The target is a DUF5753 domain-containing protein from Streptomyces, possibly just one domain of it: MPWLLNEDAALRRKLQGLSVKDGSMETPVGVRFSYPESELADQTFPLIVLERTRAVRDPRREARGVVQLGYAPEGYAPWPGMADGAASPYYTDNPIPYRIEYQVNVLCRKQAHLTDLVARLSSVDLLPVRFGYLEVPEDGTVRSLELEGPEFHIGWDEHQKRLLTAAYLVSVTSEVLGAVSTPTPVKTVITDLHDAQVP

The starting design is a minibinder of 85 residues: GISERRLEQVLEVVRRALRAQGREVDFSGLERDPSQSDKVLAARAPLINEPPPGNRVDIYLIDDNLYINLALGQRFKFPLPPEPQ

The two are predicted to dock like this:
């Protein structure tokens, strides 16, 4: 899956499956990426709307030259001794670090729904103030997730109904990898016959 | 949060992996939120003798996979055996 689509999918997946109290019942919360605003009044609420707003290079995390990877990139095999901390045979040329910024808008018709959903989102495994994380299984990584907000807004849709919003700014670390260099570690192990029996 | 025994196991793997990279972690500076579930760790610790912002190590344990993130885009993943009992 191309760069940015993995991060987008991961953030959507993190936020799916939520519900809010509605009397004695639970009302499901929709999650979608933003589309033209003229569609909002036709949506079912509560709704979480995601928008990727920026992808910004982070030069403070930029590597000089070739960097050894600590994992097997997509399409490459694990190496012997990986679980014991053995050094990876995989290198990438000058990965470019980014910060991917998202706006996460929580939209509700009722104050009670907004209050409940903001509280549920504060879970340490969703959008916590500190130690946020984002699993990106497509490349086998976990990214740090940083949060600002929520900011609360009261507004009106195009049908003049109240629209209650909690807006978060979410930042996720990302890197664009360069070419992956792969020495031949399997051939090295195979050509050394006295090491072929090591468990 | 995860047990202290599991945490000690995780930190030993982190120490070994970073020493293989010529680096040393200061676990006296470990920060984490203990209210996380007993199956998840999200933590941070500083590297010894490295200035910020490059001195931060992010450590995650999720579904028995250990993830270690360093500055400069270096990331590590180690599957761990499930905690006994």
């Amino acid at each position: 899956m191309p760069w940015l689509l993995n991060e987008d999918a991961a953030l959507r997946r993190k936020l799916q499956g939520l519900s809010v109290k509605d009397g004695s019942m639970e009302t499901p919360v929709g999650v979608r990426f933003s589309y033209p605003e003229s569609e909002l009044a036709d949506q079912t609420f509560p709704l979480i709307v995601l928008e990727r707003t920026r992808a910004v290079r982070d030069p403070r995390r930029e590597a000089r030259g070739v960097v050894q990877l600590g994992y097997a990139p997509e399409g490459y095999a694990p190496w012997p001794g990986m679980a014991d901390g053995a050094a990876s045979p995989y290198y990438t040329d000058n990965p470019i670090p980014y910060r991917i910024e998202y706006q996460v808008n929580v939209l509700c018709r009722k104050q009670a729904h907004l209050t409940d959903l903001v509280a549920r989102l504060s879970s340490v495994d969703l959008l916590p103030v500190r130690f946020g994380y984002l699993e990106v299984p497509e490349d086998g990584t976990v990214r740090s997730l940083e949060l600002e907000g929520p900011e609360f807004h009261i507004g009106w849709d195009e049908h003049q109904k109240r629209l209650l919003t909690a807006a978060y700014l979410v930042s996720v670390t990302s890197e664009v990898l360069g070419a992956v260099s792969t020495p031949t570690p399997v051939k090295t192990v195979i050509t050394d016959l006295h090491d072929a029996q090591v468990p | 949060g995860i047990s202290e025994r599991r945490l000690e196991q995780v930190l030993e793997v982190v120490r070994r992996a970073l020493r293989a990279q010529g680096r040393e972690v200061d676990f006296s500076g470990l920060e984490r939120d203990p209210s996380q579930s007993d199956k998840v760790l999200a933590a941070r610790a500083p590297l010894i003798n490295e200035p910020p912002p490059g001195n931060r190590v992010d450590i995650y344990l999720i579904d028995d996979n250990l993830y270690i993130n360093l500055a400069l885009g270096q990331r590590f993943k180690f599957p761990l055996p499930p905690e006994p009992q």

The site has several neighboring parts. Target Y133, T141 and V142 offer a surface for side chains from the binder's second and third strands, with target V124, R130 and F131 alongside. Target V67 to Y71 meets the binder's fourth strand, partly through backbone hydrogen bonds. Nearby lie the charged target residues R60, R61, R143 and E175.

All structures and effects on binding described here are computed predictions, and none has been measured in a laboratory. Each candidate makes substitutions in the working design, the best binder so far, and is compared with it.

The first candidate is E31→D + I62→P + F76→N. Binder E31, in a loop, forms a salt bridge with target R130 and touches F131. On the binder's strands, I62 rests against target Y133, E135 and V142, and F76 against target G70. The result is far inferior by the score, with no reliable placement on the target. Proline lacks a backbone NH and may disrupt the second strand, although the three effects cannot be separated.

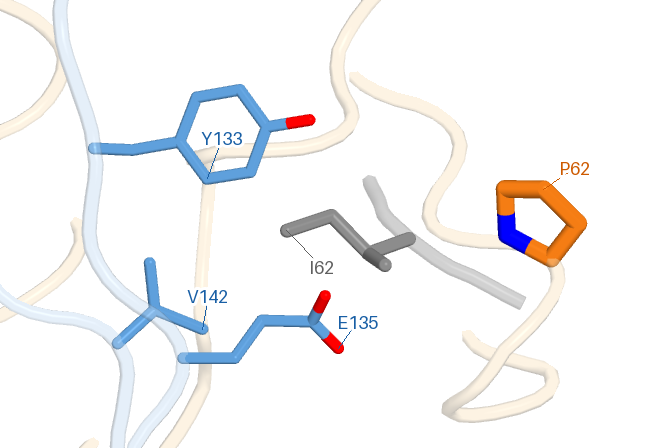
I62→P is laid onto the earlier pose beside target Y133, E135 and V142, with the old side chain gray, the new one orange and target residues blue. These views use one predicted model apiece and draw its polar contacts as dashes; the text follows the consensus of the predictions, so the two can differ.

Next, Y60→A changes a second-strand tyrosine that lies against target Y133 and V142. This candidate is far inferior by the score, and its bound position is uncertain. Because the substitution stands alone, it suggests that the ring supplies packing that a methyl group cannot replace.

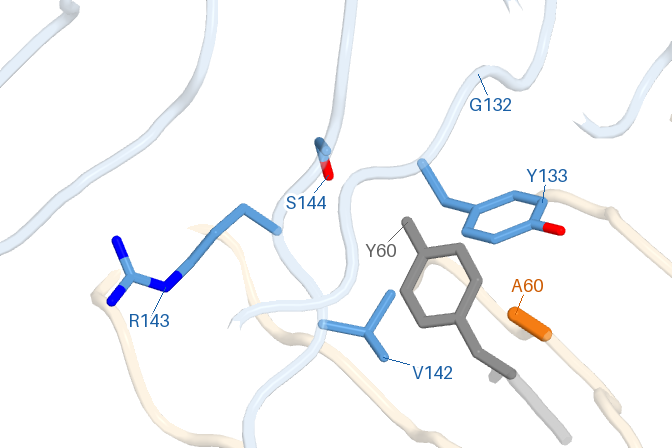
Y60→A is shown with target G132, Y133, V142, R143 and S144.

A20→V + S35→R + L72→A alters the first helix and two loops. Binder A20 grazes target G85, S35 grazes target V124, and L72 leans on target R61 and A63. By the score this candidate is superior, and it becomes the working design. V20 now reaches target A87, R35 settles against target V124, and A72 keeps touching target A63 while forming a backbone hydrogen bond with R61. A smaller residue at 72 may let the backbones approach, but any of the three substitutions could contribute.

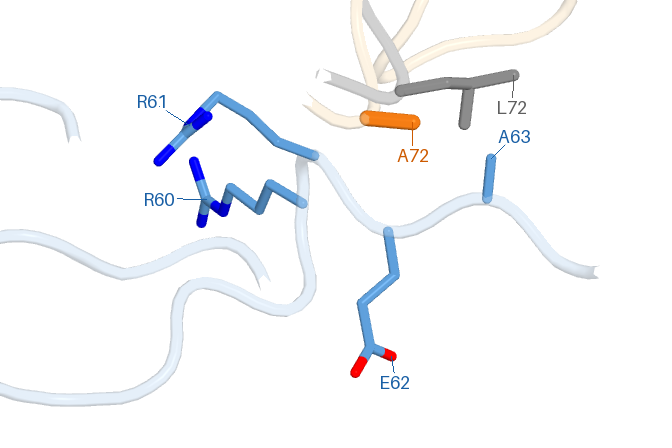
L72→A is shown beside target R60, R61, E62 and A63.

In D33→P + A72→N + K77→R, the binder's loop residue D33 starts against target V124, A72 has its bond to target R61, and fourth-strand K77 pairs with the backbone of target G70. The score is about level, so the working design stays. P33 adds contact with target F131, N72 only brushes target R61, and R77 keeps the backbone bond. Gains and losses may cancel.

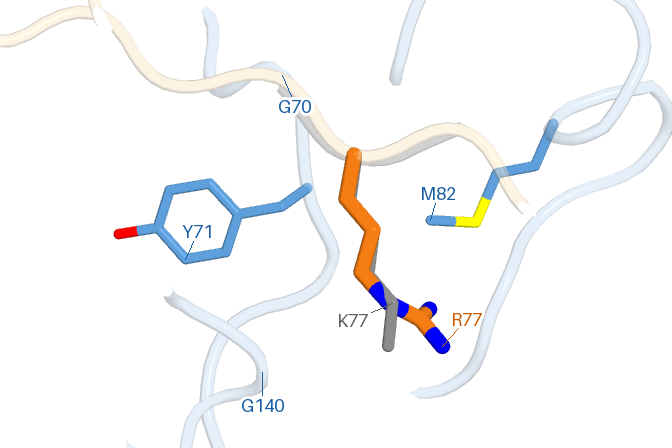
K77→R is shown with target G70, Y71, M82 and G140.

D33→I + I62→N + K77→N revisits the binder's contacts with target V124, the Y133 and V142 surface, and G70, respectively. It proves far inferior by the score, and no dependable bound arrangement emerges. Both candidates that replace I62 fare badly, which suggests a need for a nonpolar, strand-friendly side chain there, though neither isolates it.

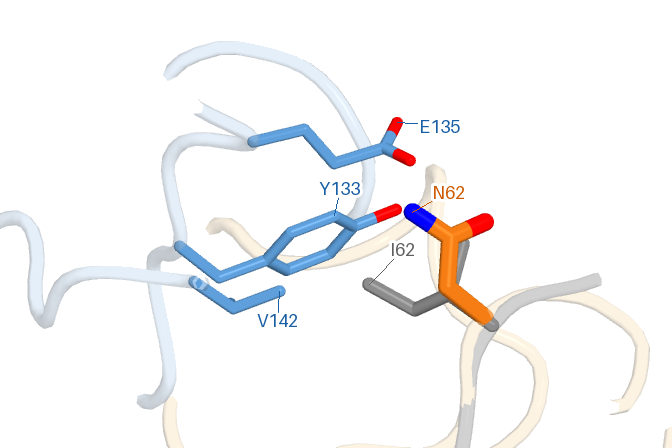
I62→N is laid onto the earlier pose near target Y133, E135 and V142.

Q21→L replaces a first-helix glutamine that hydrogen bonds to target Q68. The score is essentially unchanged, and the substitution is not kept. Leucine finds no stable partner on the target, and the backbone bond from binder K77 to target G70 also disappears. Both bonds therefore seem dispensable.

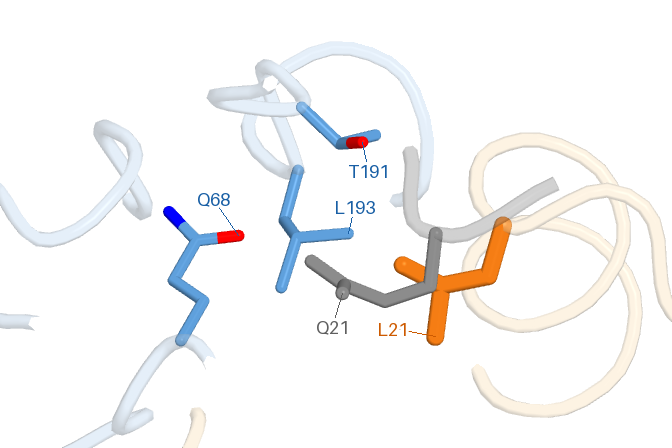
Q21→L is shown with target Q68, T191 and L193.

On the third strand, Y67→H exchanges a ring that covers target T141 and V142. The two designs are comparable by the score, and tyrosine stays. Histidine retains only the contact with target V142, so a smaller, more polar ring appears sufficient.

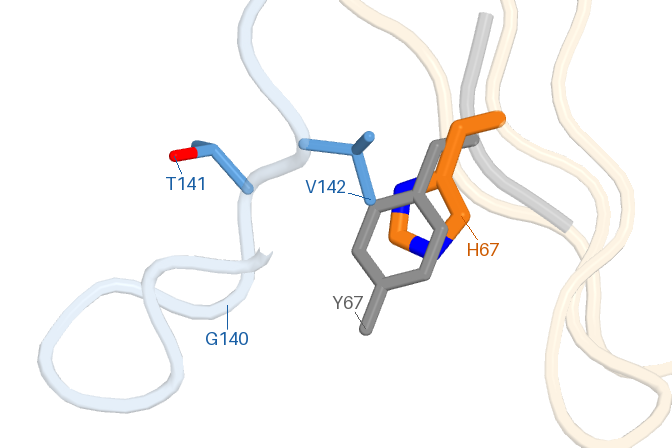
Y67→H is shown against target G140, T141 and V142.

R75→N concerns a heavily connected fourth-strand residue. The arginine touches target Y71 and T141, hydrogen bonds to G70, V142 and T173, and forms a salt bridge with E175, while lying near the target's positive R61 and R143. The candidate is superior by the score and is carried forward. Asparagine still contacts target Y71 and T141 and hydrogen bonds to E175. Elsewhere, binder A42, P53 and A71 gain contacts with target F131, P59 and A63, respectively, while some others lapse. A neutral amide probably relieves charge repulsion, which could outweigh the lost bonds.

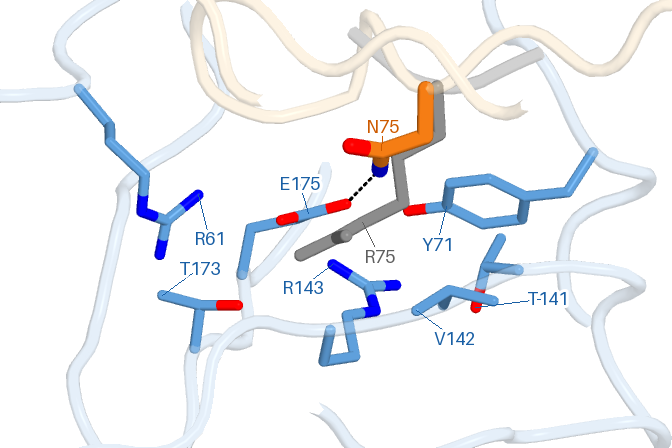
R75→N is shown among target R61, Y71, T141, R143 and E175.

E31→K + L70→Y + A71→S reverses the charge facing target R130 and changes two third-strand residues: L70, which skims target R61, and A71, which rests on target A63. By the score, it is far inferior. K31 still touches target F131 but loses the salt bridge, Y70 has no lasting target contact, and S71 only grazes target R61. Losing the charge pair is a plausible cause, as is disturbing the strand.

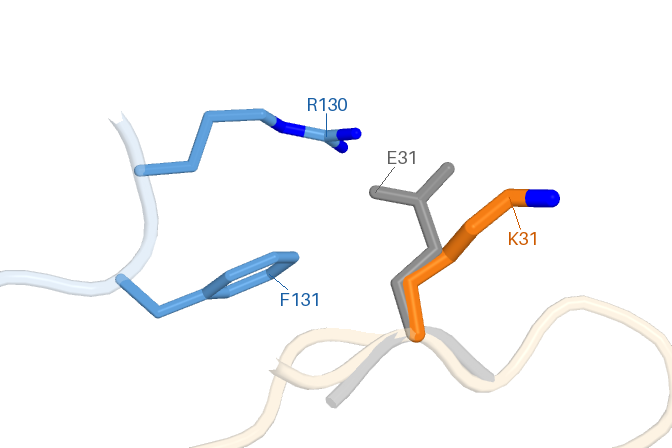
E31→K is shown with target R130 and F131, the old binder laid onto the new pose.

E31→K + Q36→K + G73→M combines the same reversal with two other loop substitutions. Binder Q36 touches target V124, and the G73 backbone hydrogen bonds to target G70 and E175. This too is far inferior by the score. The salt bridge goes, K36 loses steady contact, and M73 trades its hydrogen bonds for packing against target P95, P97 and E175. Suspicion falls on the shared E31→K, but it is never tested alone.

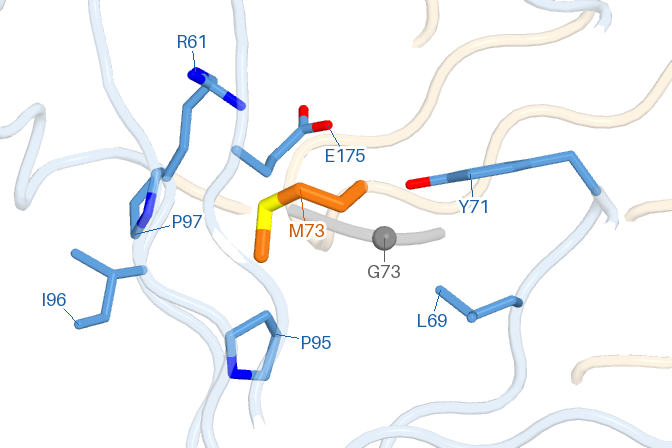
G73→M is shown with target L69, Y71, P95, P97 and E175.

R44→M removes a first-strand positive charge near target R130, at a residue that lies against target F131. The candidate is far inferior by the score. Methionine keeps the contact with target F131, while binder A71 loses target A63. These contacts do not explain so large a drop, and they warn that removing an apparent repulsion does not always help.

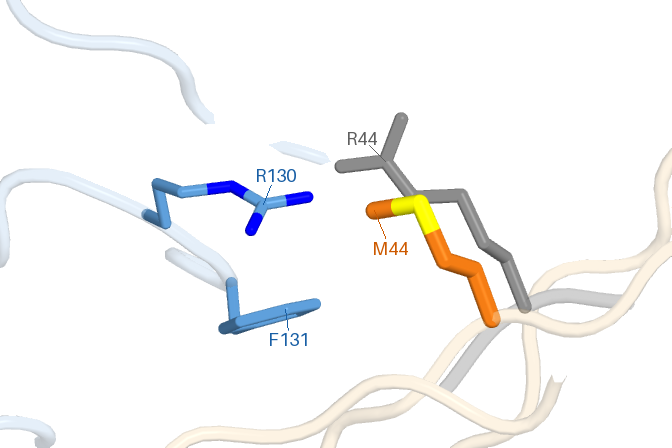
R44→M is shown beside target R130 and F131.

L70→V shortens the third-strand leucine that just reaches target R61. It comes out inferior by the score. Valine makes no consistent target contact, and the packing recently gained by binder A42, P53 and A71 disappears. Leucine may support the binder's own shape, which would also fit the result of the candidate containing L70→Y.

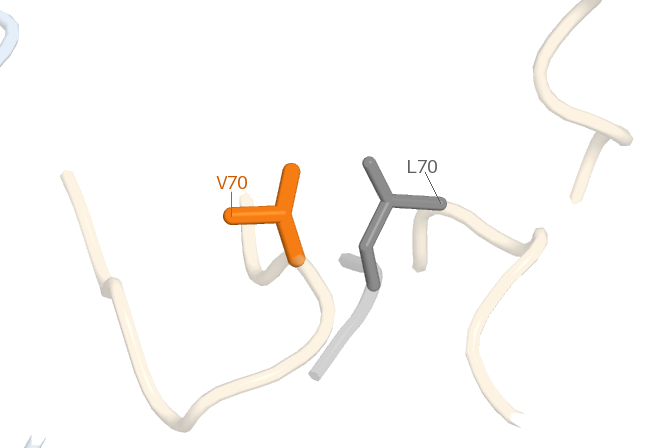
L70→V is shown with no target residue close enough to draw.

In V40→I + G73→P + F76→I, binder loop residue V40 starts against target Y133, G73 bonds to target G70 and E175, and F76 covers target G70. The combination is far inferior by the score. I40 makes only glancing contacts, P73 touches target L69 without the former hydrogen bonds, and I76 stays on target G70. Both replacements of G73 lose those bonds, so glycine may best suit this turn, though other substitutions accompany each.

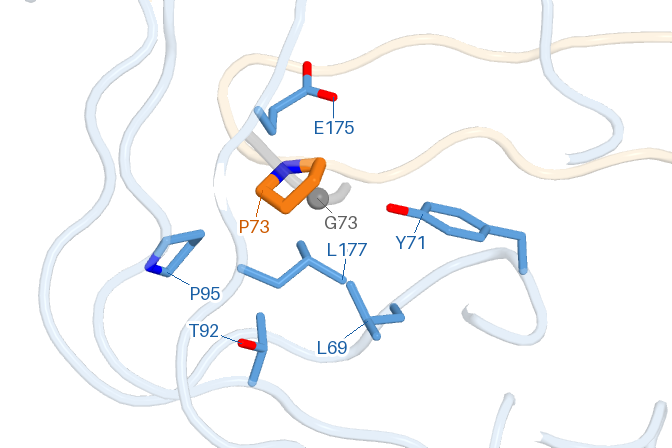
G73→P is shown with target L69, Y71, P95 and E175.

R32→M + D33→S + N75→R changes two loop residues that lightly touch the target around F131, plus the asparagine bonded to target E175. This candidate is inferior by the score. M32 remains peripheral, S33 meets target F131, and R75 recovers its old bonds along with its closeness to target R61 and R143. That agrees with the earlier preference for asparagine, although the loop substitutions may contribute.

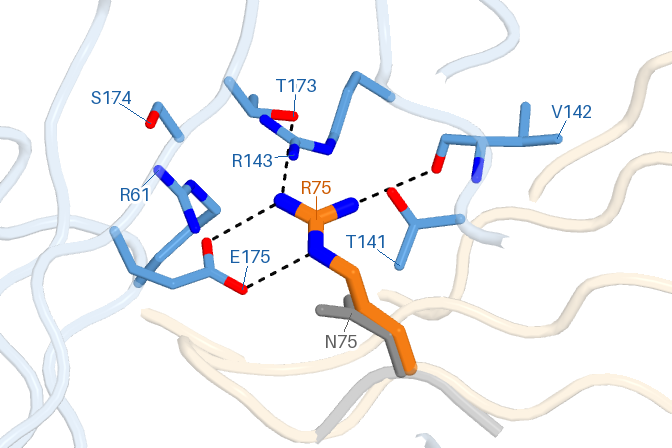
N75→R is shown among target R61, V142, R143, T173 and E175.

P53→Y replaces a loop proline resting on target P59 and R60. The score hardly moves, and proline is retained. Tyrosine lies against target R60 and R61 instead, apparently an even exchange.

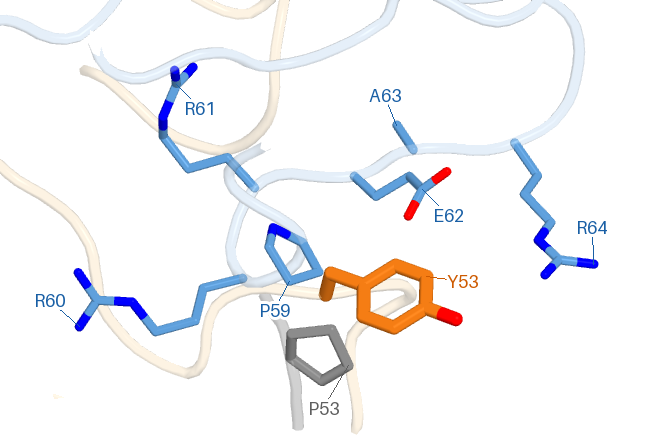
P53→Y is shown along target P59 to R64.

The best design overall carries A20→V + S35→R + L72→A + R75→N, is superior to the start by the score, and has a confidently predicted interface: GISERRLEQVLEVVRRALRVQGREVDFSGLERDPRQSDKVLAARAPLINEPPPGNRVDIYLIDDNLYINLAAGQNFKFPLPPEPQ

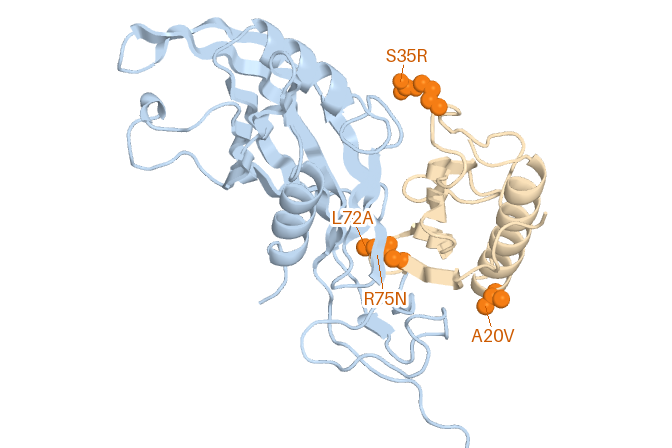
The final complex shows the target in pale blue and the binder in pale orange, with side chains that differ from the start as orange spheres.

For this target, the predictions favor substantial packing over target Y133 and V142. Binder Y60 is the clearest case, with nonpolar I62 probably helping, while position 67 accepts either ring tried. Near target R61, R143 and E175, they favor neutral, polar asparagine over arginine at binder position 75. Less certainly, they favor small residues at 72 and 73 that permit backbone hydrogen bonds.

Beside target R130 and F131, the predictions support keeping binder R44 and probably the acidic E31. Leucine is preferred at binder position 70 despite its scant target contact, whereas 21 and 53 tolerate the substitutions tried. Predicted binding suffers when Y60 is truncated, R44 becomes methionine or L70 is shortened, and in combinations that put proline or asparagine at 62, lysine at 31 or a larger residue at 73.